The starting design is a 115-residue nanobody that lies against a response regulator from Bradyrhizobium, making most of its contacts through its CDR3 loop. Every structure and every effect on binding described here is a computational prediction, not a measurement.

Target sequence: MLRKRIGQSRRGRRRILIVDDHPLMRRGLAALISAEPDLIVCAEAATLQDGLVAIAVTQPDLVIADLSLIHGDGLELVREVRSRHRDLRILALSMHDSPLYVRRAFAAGADGYLAKHLMTETLLPAIRSVLRGETYGTPED

Starting nanobody: QLQLVESGGGLVQAGGSMRLSCAASRNTGDNYNGWHRQAPGKQRELVAKISDDGTYYADSVKGRFTISRDNTKNTVYLQMNSLKVEDTAVYYCAAYDELTLMVYWGQGTQVTVSS

The site consists mainly of a target strand around Ala43 and Glu44 and a neighbouring helix carrying Asp50, Val53, Val57 and Thr58. In the binder's CDR3, Leu101 and Met102 follow the strand, Val103 meets the helix, and Tyr96 reaches between the two. Framework residues His36 and Trp105 and CDR1 residue Tyr32 also rest on the helix, while Asp52 of CDR2 lies against the target's Lys4.

The first trial, V103Y, puts a large aromatic residue in place of the CDR3 valine that touches the target's Val53. Predicted binding after V103Y is far worse than that of the starting design, which remains the baseline, the best design so far. The variant cannot be placed on the target with confidence. A compact valine presumably fits against the helix where a tyrosine ring has too little room.

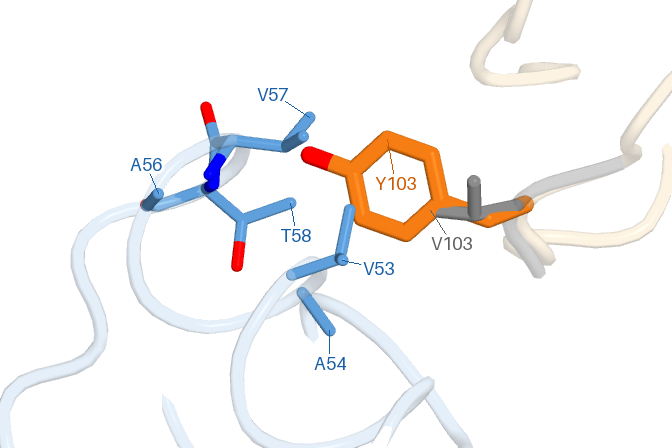
V103Y laid onto the earlier design's pose, with the old side chain gray, the new one orange and target residues, including Val53 and Val57, blue. Each close-up shows one of several predicted models, with close polar atoms joined by dashes; the discussion ignores those that don't recur across predictions.

Y96F removes the hydroxyl from the binder's Tyr96, which touches the target's Ile6, Val57 and Thr58 and hydrogen-bonds to the backbone of Cys42. In the model, Y96F appears to improve binding, and it enters the baseline. Phenylalanine gives up the hydrogen bond but keeps the other contacts and adds Ala43. Elsewhere, binder Asn31 now meets target Ile6, and binder Met102 meets target Ala45. Burying the hydroxyl may cost more than its hydrogen bond repays, so that a plain ring settles better among these mostly nonpolar neighbours.

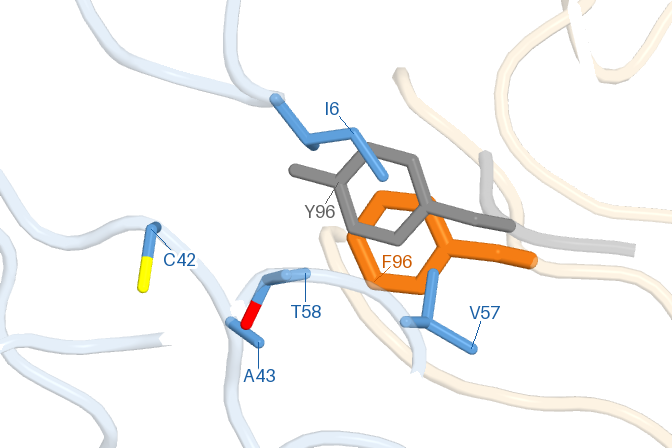
Y96F among target residues Ile6, Cys42, Ala43, Val57 and Thr58.

Y56S exchanges a CDR2 tyrosine that has no lasting contact with the target for a small, polar serine. The variant's computed affinity is higher than that of the baseline, and the replacement is kept. Ser56 makes no lasting contact either, so the interface offers no direct explanation for the gain.

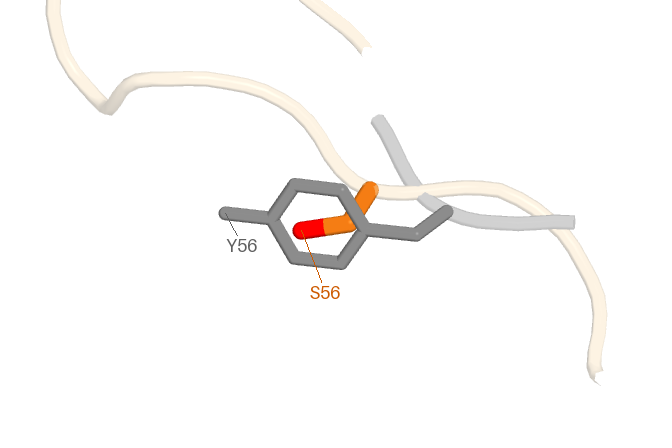
Y56S, with no target residue near enough to be drawn.

M102T shortens the CDR3 methionine that lies across the target's Glu44 and Ala45. The replacement is predicted to leave the nanobody far less able to bind, and methionine stays. Threonine still touches Glu44 but no longer reaches Ala45. Its short, branched side chain probably cannot cover the strand as a long, flexible one does.

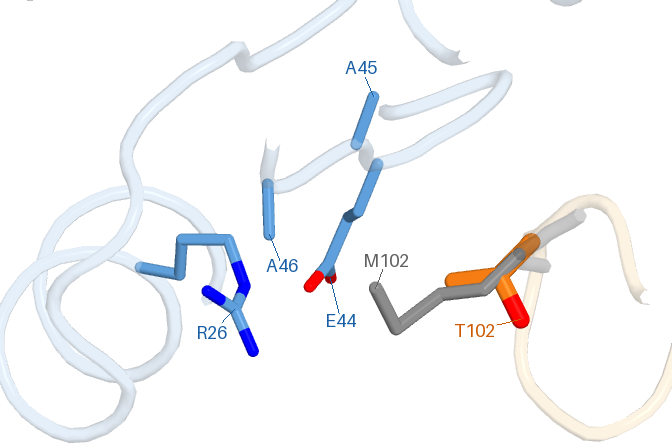
M102T beside target residues Arg26, Glu44, Ala45 and Ala46.

D52K reverses the charge of the binder's Asp52, which in this baseline only grazes the target's Lys4. It probably makes little difference to modelled binding and is not adopted. Lys52 finds no stable partner. A positive charge near Lys4 might seem unfavourable, but a flexible side chain at the rim of an interface may simply turn toward solvent.

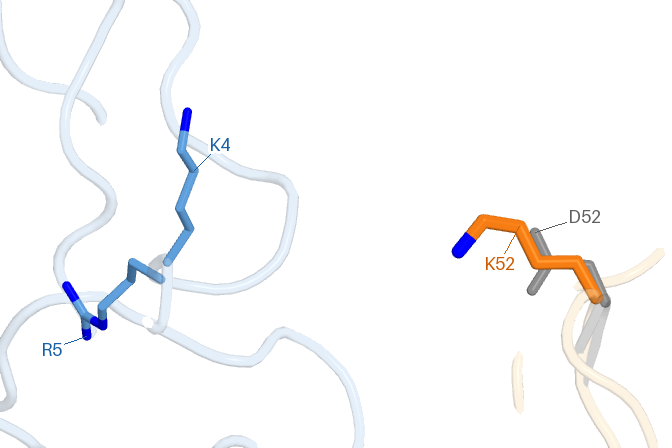
D52K near target residues Lys4 and Arg5.

D30I substitutes a hydrophobic isoleucine for a CDR1 aspartate that does not engage the target. Swapped into the baseline, it boosts predicted binding and is carried forward with Y96F and Y56S. Ile30 has no persistent target contact either. An effect on the shape of the loop is possible, but the contacts do not account for the result.

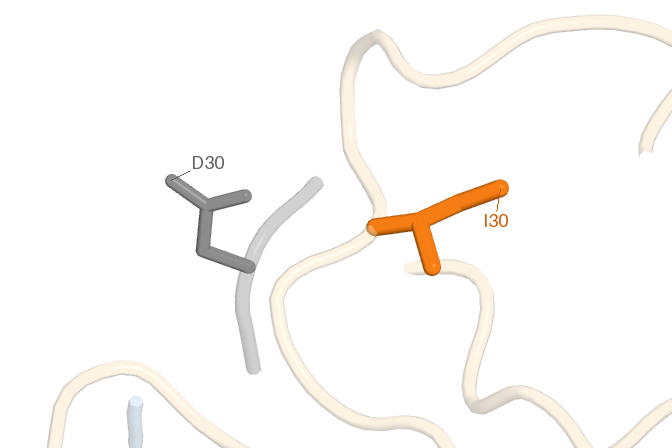
D30I, with the old binder laid onto the new pose and no target residue close enough to show.

L101E introduces a charge at the binder's Leu101, which rests on the target's Val41, Cys42 and Ala43 while its backbone hydrogen-bonds to that of Glu44. Computed binding after L101E is far worse than that of the baseline, so leucine is retained. No reliable pose emerges for the variant. A carboxylate would probably have to shed water against a nonpolar patch, and the target's acidic Glu44 could add repulsion.

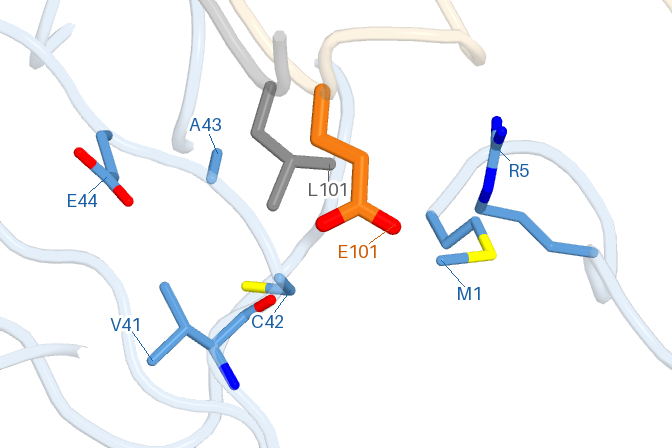
L101E with target residues including Val41, Cys42, Ala43 and Glu44.

Y32F takes the hydroxyl off the CDR1 tyrosine that leans on the target's Val57. It appears to have essentially no effect on predicted binding, and the baseline keeps tyrosine. Phe32 loses steady contact with the target, while binder residues Asn31 and Asn33 pick up contacts with target Ile6 and Val53, respectively. These small changes may offset one another.

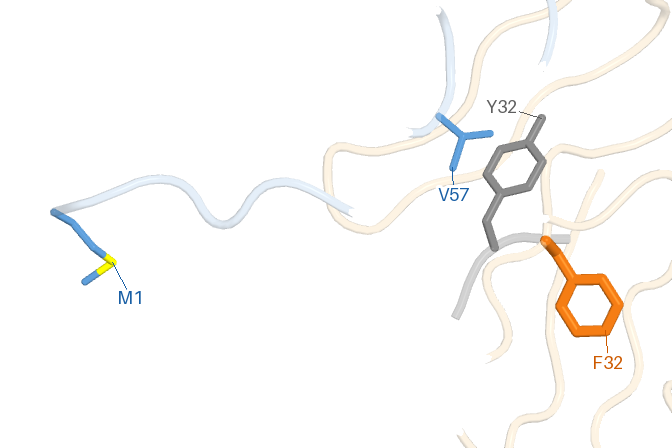
Y32F near target residues Met1 and Val57.

L101A trims the binder's Leu101, which covers the target from Val41 to Ala43, to a methyl side chain. The variant's expected affinity is far lower than the baseline's, and it is set aside. Ala101 keeps the backbone hydrogen bond to Glu44 and the contact with Ala43, but Val41 and Cys42 are lost and the pose shifts. Together with L101E, this suggests that the position needs nonpolar bulk as well as backbone pairing.

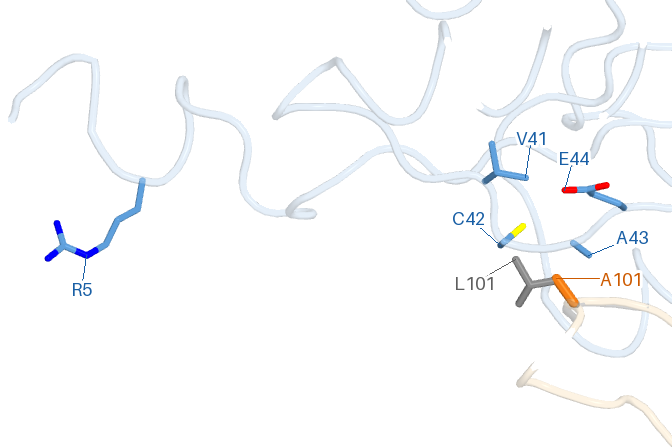
L101A beside target residues Arg5, Val41, Cys42, Ala43 and Glu44.

E98W places a bulky tryptophan at Glu98, a CDR3 residue with no regular partner on the target. The change is predicted to leave the binder less able to bind and is not kept. The indole ring gains no steady contact, so the cause of the decline is not evident at the interface.

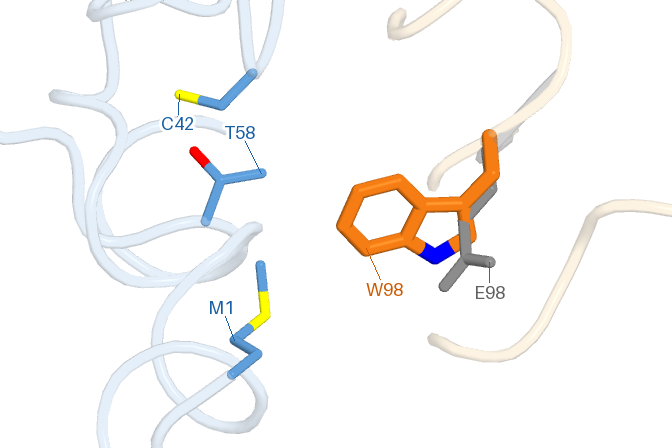
E98W with target residues Met1, Cys42 and Thr58.

E98P replaces the same unengaged glutamate with proline, which restricts the backbone. By the calculation, E98P probably impairs binding, and Glu98 stays. Proline also forms no lasting contact. Since two very different residues both fall short, glutamate may help indirectly, through its charge or the loop conformation it allows.

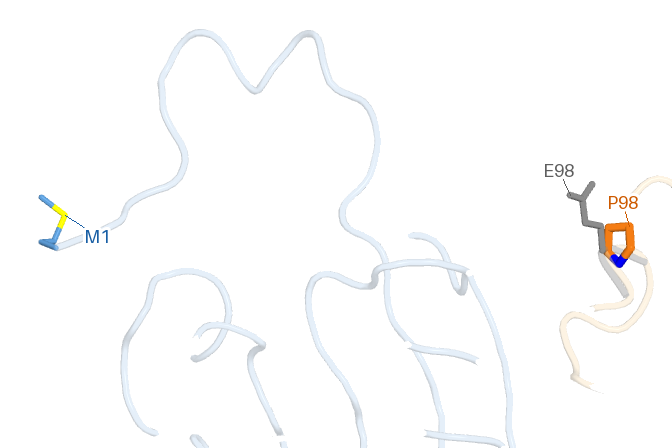
E98P near the target's Met1.

F96V puts a small, branched side chain in place of the binder's Phe96, whose ring now touches the target's Ala43, Val57 and Thr58. Introduced into the baseline, it severely impairs modelled binding and is dropped. The variant has no well-defined position on the target. Valine is probably too short to span the gap between strand and helix.

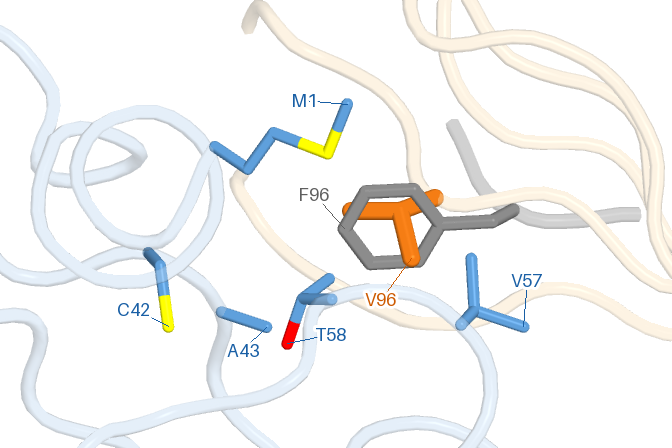
F96V among target residues Met1, Cys42, Ala43, Val57 and Thr58.

The next trial applies V103Y to the baseline carrying D30I+Y56S+Y96F, in which the binder's Val103 still sits on the target's Val53. Predicted binding after the replacement is far worse than that of the baseline, and valine remains. As before, no dependable pose results, which suggests that the intervening replacements have made no more room against the helix.

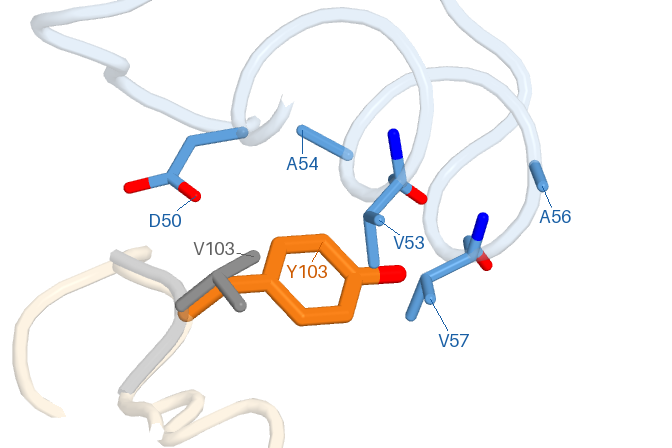
V103Y laid onto the earlier design's pose, beside target residues including Asp50, Val53 and Val57.

F96I offers isoleucine in place of the binder ring that contacts the target's Ala43, Val57 and Thr58. It appears to weaken computed binding greatly, leaving the baseline unchanged. Ile96 touches only Ala43, and the pose shifts. Binder Lys49 gains hydrogen bonds to the target backbone at Ala56 and Val57, binder Leu101 trades packing on Cys42 for Glu44, and binder Val103 leaves Val53. As with valine, hydrophobicity alone seems unable to stand in for the reach and flat shape of the ring.

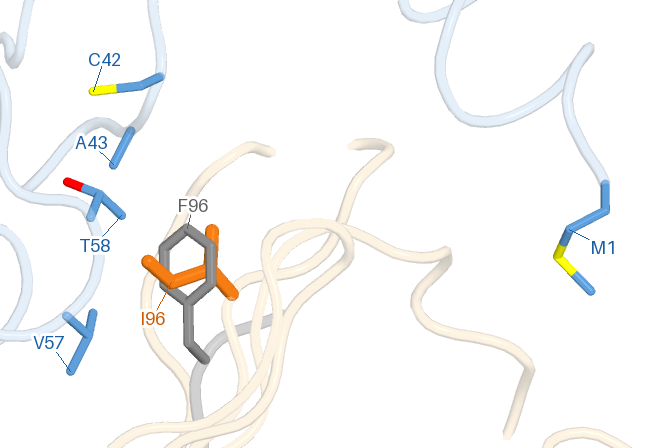
F96I with target residues Met1, Cys42, Ala43, Val57 and Thr58.

F96Y restores the starting hydroxyl to the binder's Phe96, between the target's Ala43, Val57 and Thr58. The variant's predicted affinity is far lower than the baseline's, so phenylalanine is retained. Tyr96 again hydrogen-bonds to the backbone of Cys42 and touches Val57 and Thr58, along with Leu2, but loses Ala43. The pose shifts, with binder Glu98 forming a salt bridge to target Arg5 and binder Leu101 parting from Cys42. In agreement with Y96F, the added polar bonds seem not to compensate for the disturbed packing.

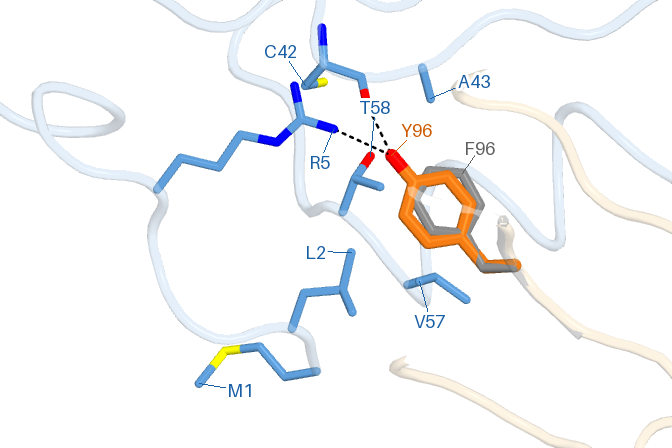
F96Y among target residues including Leu2, Arg5, Cys42, Ala43, Val57 and Thr58.

D52Q puts a neutral glutamine at the binder's Asp52, which in the current baseline forms a salt bridge with the target's Lys4. The nanobody is expected to be about as able to bind as before, and aspartate stays. Gln52 has no steady target contact. Taken with D52K, this implies that the salt bridge contributes little, as is common for ion pairs exposed to water.

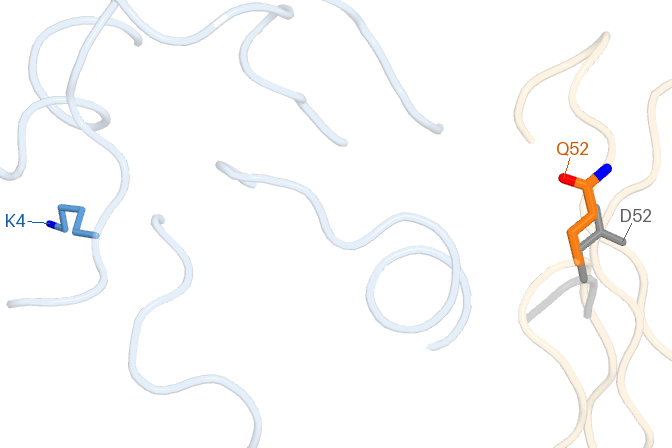
D52Q near the target's Lys4.

The best design overall is D30I+Y56S+Y96F, which has a confidently modelled interface and is predicted to bind far better than the start.

Final nanobody: QLQLVESGGGLVQAGGSMRLSCAASRNTGINYNGWHRQAPGKQRELVAKISDDGTSYADSVKGRFTISRDNTKNTVYLQMNSLKVEDTAVYYCAAFDELTLMVYWGQGTQVTVSS

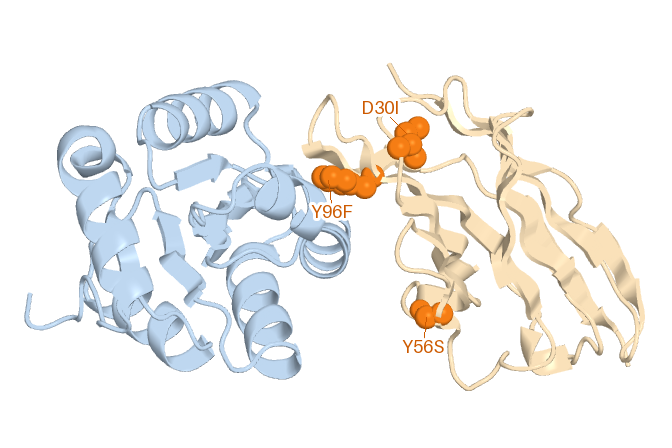
The whole final complex, with the target pale blue, the binder pale orange and the side chains that differ from the start as orange spheres.

Against this target, the predictions favour a CDR3 whose nonpolar side chains closely fit the strand and the adjacent helix. Binder position 96 does best with phenylalanine, which spans the target's Ala43, Val57 and Thr58. Position 101 calls for the bulk of leucine over Val41 to Ala43, with its backbone paired to Glu44. Position 102 suits a long side chain such as methionine that reaches Ala45, and position 103 a compact one such as valine against Val53. The binder's framework adds hydrogen bonds from Arg44 to target Gln49 and from Trp105 to target Asp50, although no trial tests their importance.

Away from direct contact, the predictions prefer Ile30, Ser56 and Glu98 in the binder for reasons that remain unclear, and they are largely indifferent to the charge at 52 and the hydroxyl at 32. They disfavour a hydroxyl or a branched aliphatic residue at 96, a negative charge or a small residue at 101, a short polar residue at 102, and a large ring at 103. Preserving the close packing of these CDR3 positions appears to matter more than adding hydrogen bonds or salt bridges around them.